A glutamate set among hydrophobic strand residues, with acidic loops on either side, is the most distinctive feature of this site on a STAS/SEC14 domain-containing protein from Alphaproteobacteria. The binder was an antibody Fv, numbered here sequentially along each chain. All structures and binding changes came from computational prediction, not measurement.

Target: MNLRLQPVQVATGSDDQESQLVFHEGFLVAVLVRLSDEHGADIGKWFLEAGFGRVDDPNPPIFADLDEAQAWITSQLA

Starting design: VH: QVQLLESGAVLARPGTSVKISCKASGFLFVIAYIHWVKQRPGQGLEWIGGNRALSGTTMYDPKFQGRVTITADTSTSTVFMELSSLRSEDTAVYYCARFRPSGFEYWGQGTLVTVSS VL: DIQMTQSPSSLSASVGDRVTITCKASQDISNDLSWYQQKPEKAPKSLIYYADRLKDGVPSRFSGSGSGTDYTLTISSLQPEDFATYYCLQSYSLPWTFGGGTKVEIK

Backbone model:
Amino acid sequence: MNLRLQPVQVATGSDDQESQLVFHEGFLVAVLVRLSDEHGADIGKWFLEAGFGRVDDPNPPIFADLDEAQAWITSQLA
Amino acid sequence: QVQLLESGAVLARPGTSVKISCKASGFLFVIAYIHWVKQRPGQGLEWIGGNRALSGTTMYDPKFQGRVTITADTSTSTVFMELSSLRSEDTAVYYCARFRPSGFEYWGQGTLVTVSS
Amino acid sequence: DIQMTQSPSSLSASVGDRVTITCKASQDISNDLSWYQQKPEKAPKSLIYYADRLKDGVPSRFSGSGSGTDYTLTISSLQPEDFATYYCLQSYSLPWTFGGGTKVEIK
Repeated sequence: MNLRLQPVQVATGSDDQESQLVFHEGFLVAVLVRLSDEHGADIGKWFLEAGFGRVDDPNPPIFADLDEAQAWITSQLA
Repeated sequence: QVQLLESGAVLARPGTSVKISCKASGFLFVIAYIHWVKQRPGQGLEWIGGNRALSGTTMYDPKFQGRVTITADTSTSTVFMELSSLRSEDTAVYYCARFRPSGFEYWGQGTLVTVSS
Repeated sequence: DIQMTQSPSSLSASVGDRVTITCKASQDISNDLSWYQQKPEKAPKSLIYYADRLKDGVPSRFSGSGSGTDYTLTISSLQPEDFATYYCLQSYSLPWTFGGGTKVEIK
């Protein structure tokens, strides 16, 4: 399953601004946000700021990196 | 700068309903989960439920399901909580809060709801 | 539903004391536990998330530990500004549940 990532900045209201839009077959399925120094030990990890459809999760996970995030998103779409 | 501004205190009678609001600013409202937390006078915190406007996803503690309705108005960036069939034990401060990676990172100032006969 | 048993419900301690507060979950919550501080007539404030991760800007005298069902908040050297009520929250499984709270009073 091929995901396409597109760098953007998201207005989270925090220093967590560096983001990736995640597309599957041309549809936006997730917004991933890189965690800033506001988050201590999780600096540089990726948070599921928003999921769409099957990727939506009311208890959003934190991913160690974009590879983990993409694997998780793929598992939600399968 | 993130702000959650709640509506003013309410005095209500048992058996009626109340609808309180939480106006958000400083972030992209539609993608956020906004939750409601209850605190009775001198008591602890109790999670009621939450909502994300974009998906329409709403979740409730079963203790409140059937009496609470959480909705959002994206045109005003406002989340509402309506509690029906009010009882004396519903007298409490109600906080709205935004959940992010570090838990409930941002809180409203709280809305006192007083239910008295 | 996951029950969170927080103890003690209150305690008194002197400035400089080491304070320990515990939360016990009725099942494994995989470190999806956060700690909050609340002062009178104020909204809660986040201290610790994911059991042991200190939120930026929180003094280093605060620490969290534990895993599985047993979690602890420690204040290594109590300061006068630490007078407050402390709550844990599990966010592992809906409905999310808070511990009953621990009121910390300075002697």

In the starting model, the heavy chain lay across that glutamate, Glu49, and its neighbours, while the light chain met the target loops around His39 and Asn59. Each design was compared with the parent sequence, meaning the best one so far.

## Design 1: heavy-chain 31

Arginine in place of heavy-chain Ile31 was predicted to make a poorer binder. In CDR-H1, the isoleucine had packed against target Ala50, whereas the mutant could not be placed reliably. A long, charged side chain may have been hard to accommodate against this small nonpolar residue.

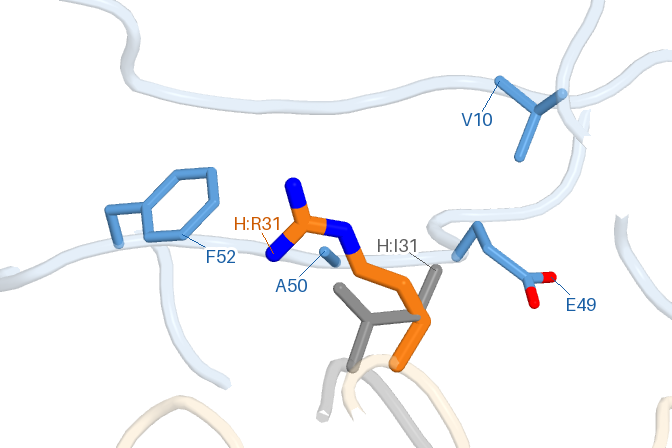
Arginine (orange) in place of heavy-chain Ile31 (gray), with target Val10, Glu49, Ala50 and Phe52 in blue. Each close-up shows one of several predicted models, with close polar atoms joined by dashes; the text counts only contacts that most of the models share.

## Design 2: heavy-chain 52

With threonine in place of heavy-chain Arg52, the modelled result was essentially no change in binding. This CDR-H2 arginine had formed a salt bridge with target Asp56 and a hydrogen bond to the Gly51 backbone. Threonine kept neither, although light-chain Leu94 gained contact with target Pro58. The salt bridge appeared dispensable.

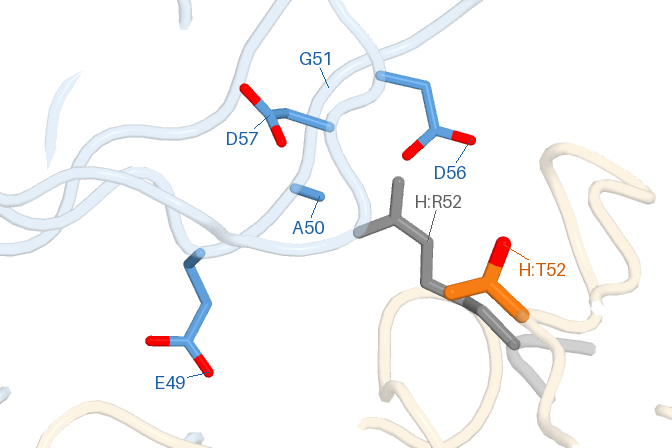
Threonine in place of heavy-chain Arg52, with target Gly51 and Asp56.

## Design 3: heavy-chain 52

For lysine in place of heavy-chain Arg52, the binding prediction was about even. Lysine, also long and positive, reproduced the arginine's bonds to target Gly51 and Asp56. Keeping or dropping them had made little difference, so Arg52 stayed.

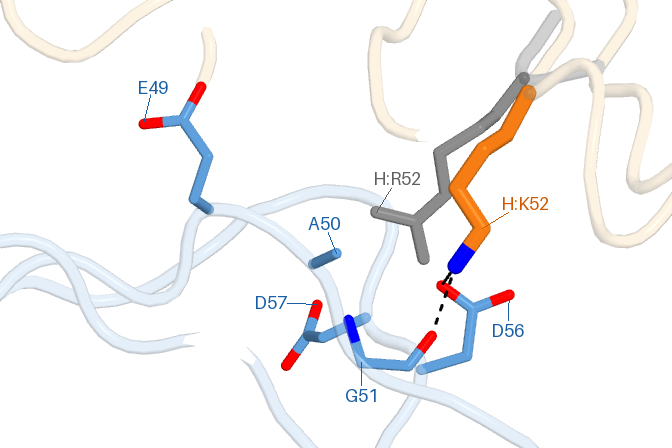
Lysine in place of heavy-chain Arg52, with target Gly51 and Asp56.

## Design 4: heavy-chain 100, light-chain 53 and 56

Together, lysine in place of heavy-chain Arg100, proline in place of light-chain Arg53 and serine in place of light-chain Asp56 were predicted to weaken binding. Arg100, in CDR-H3, had bridged target Asp16 and Glu49. In CDR-L2, Arg53 had paired with target Asp42, and Asp56 had rested against target Glu38. No dependable pose emerged, and no single mutation could be blamed.

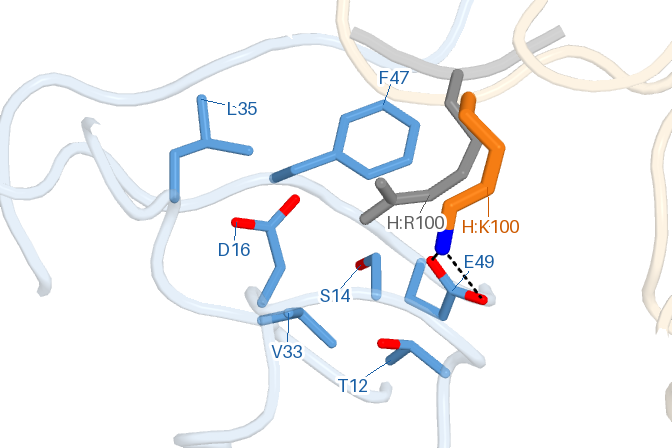
Lysine in place of heavy-chain Arg100, with target Asp16, Phe47 and Glu49.

## Design 5: heavy-chain 101

Leucine in place of heavy-chain Pro101 brought a modelled improvement in binding. This CDR-H3 proline had packed on target Leu35, His39, Phe47 and Ile62. Leucine left the histidine but kept the hydrophobic residues, which its branched side chain probably fitted better.

Heavy-chain Arg100 gained packing on target Phe47, while heavy-chain Phe99 and light-chain Asp32 reached target Asn59. Although hydrogen bonds to target His39 and Asp42 were lost, this became the parent sequence.

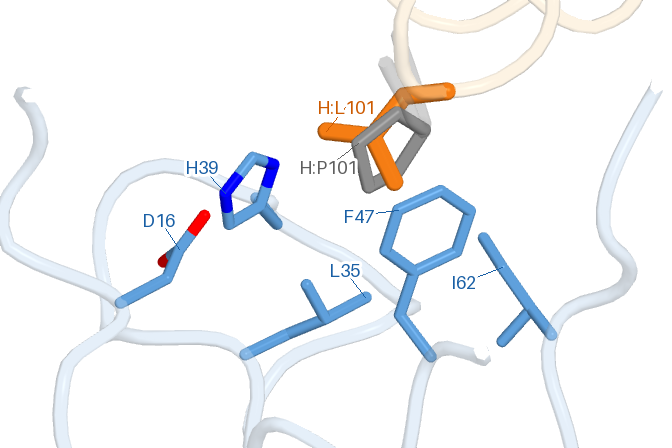
Leucine in place of heavy-chain Pro101, with target Leu35, His39, Phe47 and Ile62.

## Design 6: light-chain 32

The prediction for leucine in place of light-chain Asp32 was a gain in binding. The CDR-L1 aspartate had hydrogen-bonded to target Asn59, which leucine only grazed, and light-chain Leu94 now packed on target Pro58. Removing a negative charge facing an acidic target may have outweighed the lost bond. The mutation was carried forward.

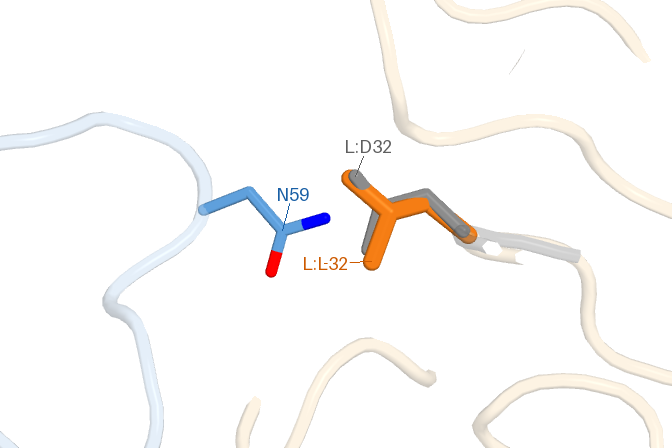
Leucine in place of light-chain Asp32, with target Asn59.

## Design 7: light-chain 49

Against the parent sequence, aspartate in place of light-chain Tyr49 was predicted to bind less well. The framework tyrosine had hydrogen-bonded to target His39. Aspartate made no lasting contact, and light-chain Asp56 lost touch with target Glu38. An added negative charge was plausibly unwelcome near the target's Glu38 and Asp42, and the tyrosine stayed.

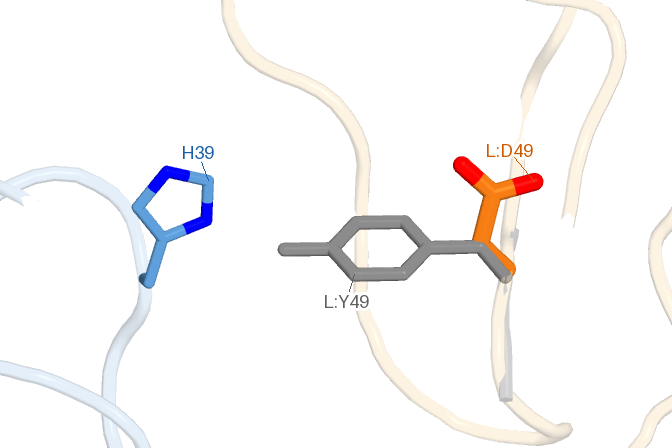
Aspartate in place of light-chain Tyr49, with target His39.

## Design 8: light-chain 91

With alanine in place of light-chain Ser91, modelled binding improved. The CDR-L3 serine had hydrogen-bonded to target Asn59 through both backbone and side chain, and alanine kept only the backbone bond. The contacts did not explain the gain, though the hydroxyl may not have repaid the cost of shedding its water. Alanine joined the parent sequence.

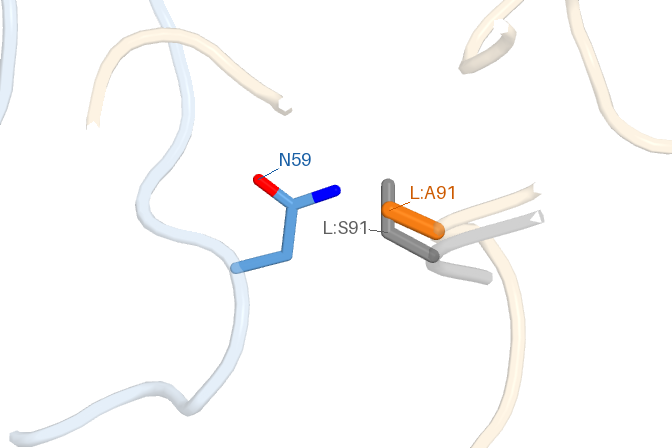
Alanine in place of light-chain Ser91, with target Asn59.

## Design 9: heavy-chain 52, 59 and 105

For asparagine in place of Arg52, glycine in place of Met59 and alanine in place of Glu105, all heavy-chain mutations, the binding prediction was a gain. Asn52 gave up the salt bridge to target Asp56 and only brushed Phe52. Gly59 lost the methionine's packing on target Pro58, and position 105 had no stable contact before or after.

Heavy-chain Ile31 gained packing on target Thr12 and Glu49, as did heavy-chain Tyr33 on target Ala50, while hydrogen bonds to target Asp56 and Asp57 were lost. CDR-H1 may have settled closer, but no mutation could be credited alone. All three were kept.

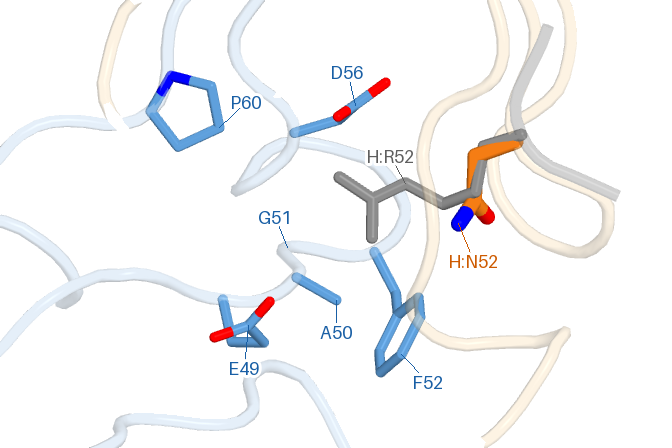
Asparagine in place of heavy-chain Arg52, with target Gly51, Phe52 and Asp56.

## Design 10: heavy-chain 27

Aspartate in place of heavy-chain Phe27 was predicted to make a far poorer binder. The CDR-H1 ring had packed on target Thr12, but aspartate found no partner. Heavy-chain Leu28 lost its backbone hydrogen bond to target Ala11, and heavy-chain Ile31 left target Thr12 and Glu49. New bonds from heavy-chain Asn52 to target Gly51 and Asp56 did not compensate. The ring probably held CDR-H1 in position.

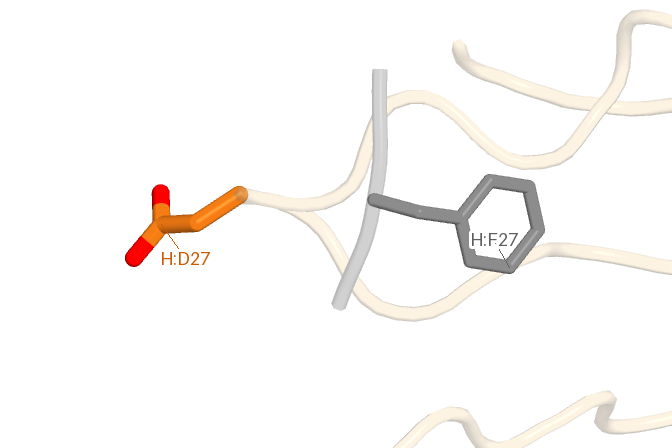
Aspartate in place of heavy-chain Phe27, with the old binder laid onto the new pose and no target residue near enough to draw.

## Design 11: heavy-chain 98

Tryptophan in place of heavy-chain Arg98 produced a large modelled loss of binding. This CDR-H3 arginine had paired with target Glu49 and hydrogen-bonded to the Thr12 backbone. Tryptophan hardly reached either, and heavy-chain Ile31 and Tyr33 lost contacts too. A bulky neutral ring apparently could not replace a charged group linking strand and loop.

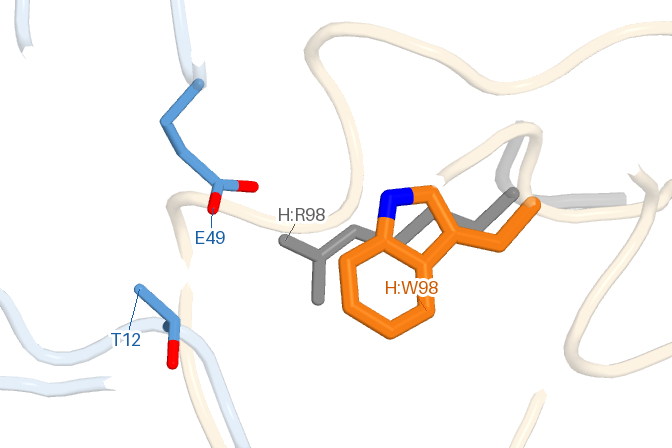
Tryptophan in place of heavy-chain Arg98, with target Thr12 and Glu49.

## Design 12: heavy-chain 100

The binding prediction for tyrosine in place of heavy-chain Arg100 was a large loss. Arginine had packed on target Phe47 while forming salt bridges with Asp16 and Glu49, and the mutant had no convincing pose. Tyrosine presumably left those acids without a countercharge. The lysine in design 4 hinted that arginine's shape mattered too, although other mutations clouded that comparison.

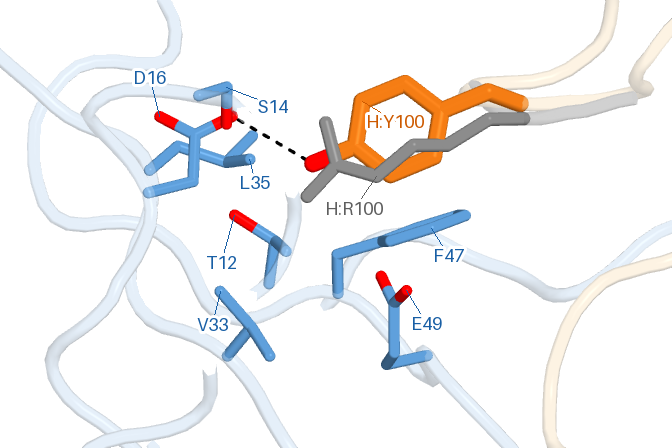
Tyrosine in place of heavy-chain Arg100, with target Asp16, Phe47 and Glu49.

## Design 13: heavy-chain 99 and 101, light-chain 96

Glycine in place of heavy-chain Phe99, lysine in place of heavy-chain Leu101 and tyrosine in place of light-chain Trp96 were together predicted to bind far less well. Phe99 had packed on target Asn59, Trp96 on Pro58 and Asn59, and Leu101 on Leu35, Phe47 and Ile62. The complex could not be modelled reliably. Lost aromatic packing and a charge on the hydrophobic patch were both plausible causes, but could not be separated.

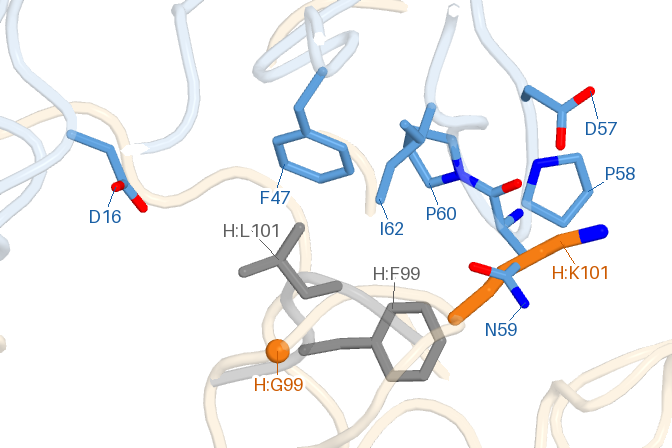
Lysine in place of heavy-chain Leu101 and glycine in place of heavy-chain Phe99, laid onto the earlier pose, with target Phe47, Asn59 and Ile62.

## Design 14: light-chain 49

With lysine in place of light-chain Tyr49, modelled binding scarcely changed. The hydrogen bond to target His39 gave way to a glancing contact. This suggested that aspartate's charge or shortness, more than the lost bond, had hurt design 7. The parent sequence was retained.

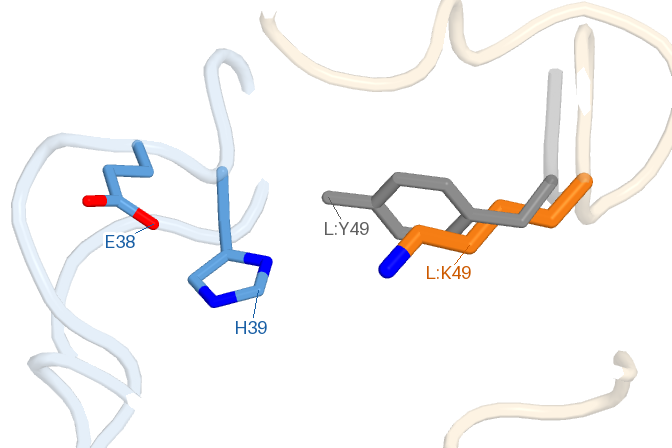
Lysine in place of light-chain Tyr49, with target Glu38 and His39.

## Design 15: heavy-chain 54

For serine in place of heavy-chain Leu54, the prediction was little change in binding. Both residues packed on target Phe52, so a large hydrophobe seemed unnecessary at this CDR-H2 position. Heavy-chain Ile31 traded target Thr12 and Glu49 for Phe52, heavy-chain Tyr33 left target Ala50, and heavy-chain Ser55 gained a hydrogen bond to target Asp56. The mutation was not kept.

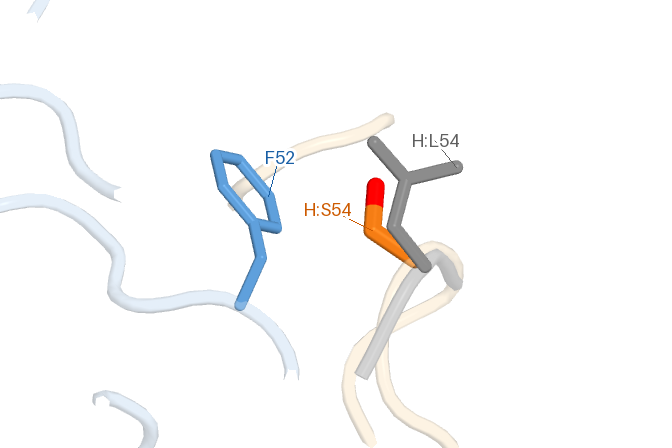
Serine in place of heavy-chain Leu54, with target Phe52.

## The resulting binder

Design 9 was the best overall, with a confidently modelled interface and far better predicted binding than the start. It carried heavy-chain Asn52, Gly59, Leu101 and Ala105, and light-chain Leu32 and Ala91.

Final sequence: VH: QVQLLESGAVLARPGTSVKISCKASGFLFVIAYIHWVKQRPGQGLEWIGGNNALSGTTGYDPKFQGRVTITADTSTSTVFMELSSLRSEDTAVYYCARFRLSGFAYWGQGTLVTVSS VL: DIQMTQSPSSLSASVGDRVTITCKASQDISNLLSWYQQKPEKAPKSLIYYADRLKDGVPSRFSGSGSGTDYTLTISSLQPEDFATYYCLQAYSLPWTFGGGTKVEIK

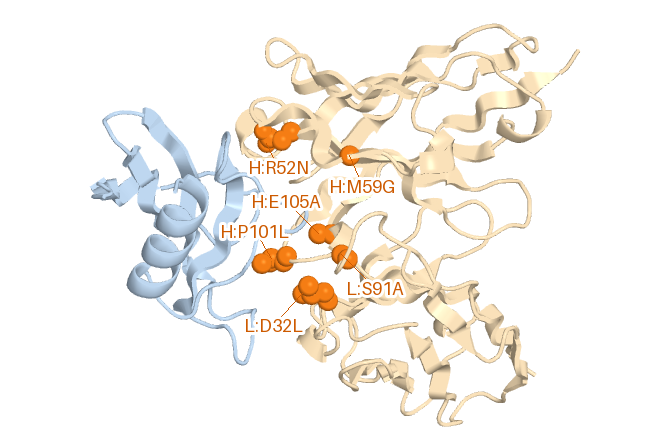
The final complex, with the target pale blue, the binder pale orange and side chains that differ from the start as orange spheres.

## What the target wants

The predictions favored arginines at heavy-chain 98 and 100, facing target Glu49 and Asp16, beside leucine at heavy-chain 101 on the patch of target Leu35, Phe47 and Ile62. They also favored nonpolar packing from heavy-chain Phe27 and Ile31 against target Thr12 and Ala50. Near target Asn59, they preferred leucine at light-chain 32 and alanine at light-chain 91 to hydrogen-bonding side chains. Heavy-chain 52 and 54 were tolerant.

They argued against aromatic replacements for the two CDR-H3 arginines, charged residues at heavy-chain 27 or 31, and aspartate at light-chain 32 or 49.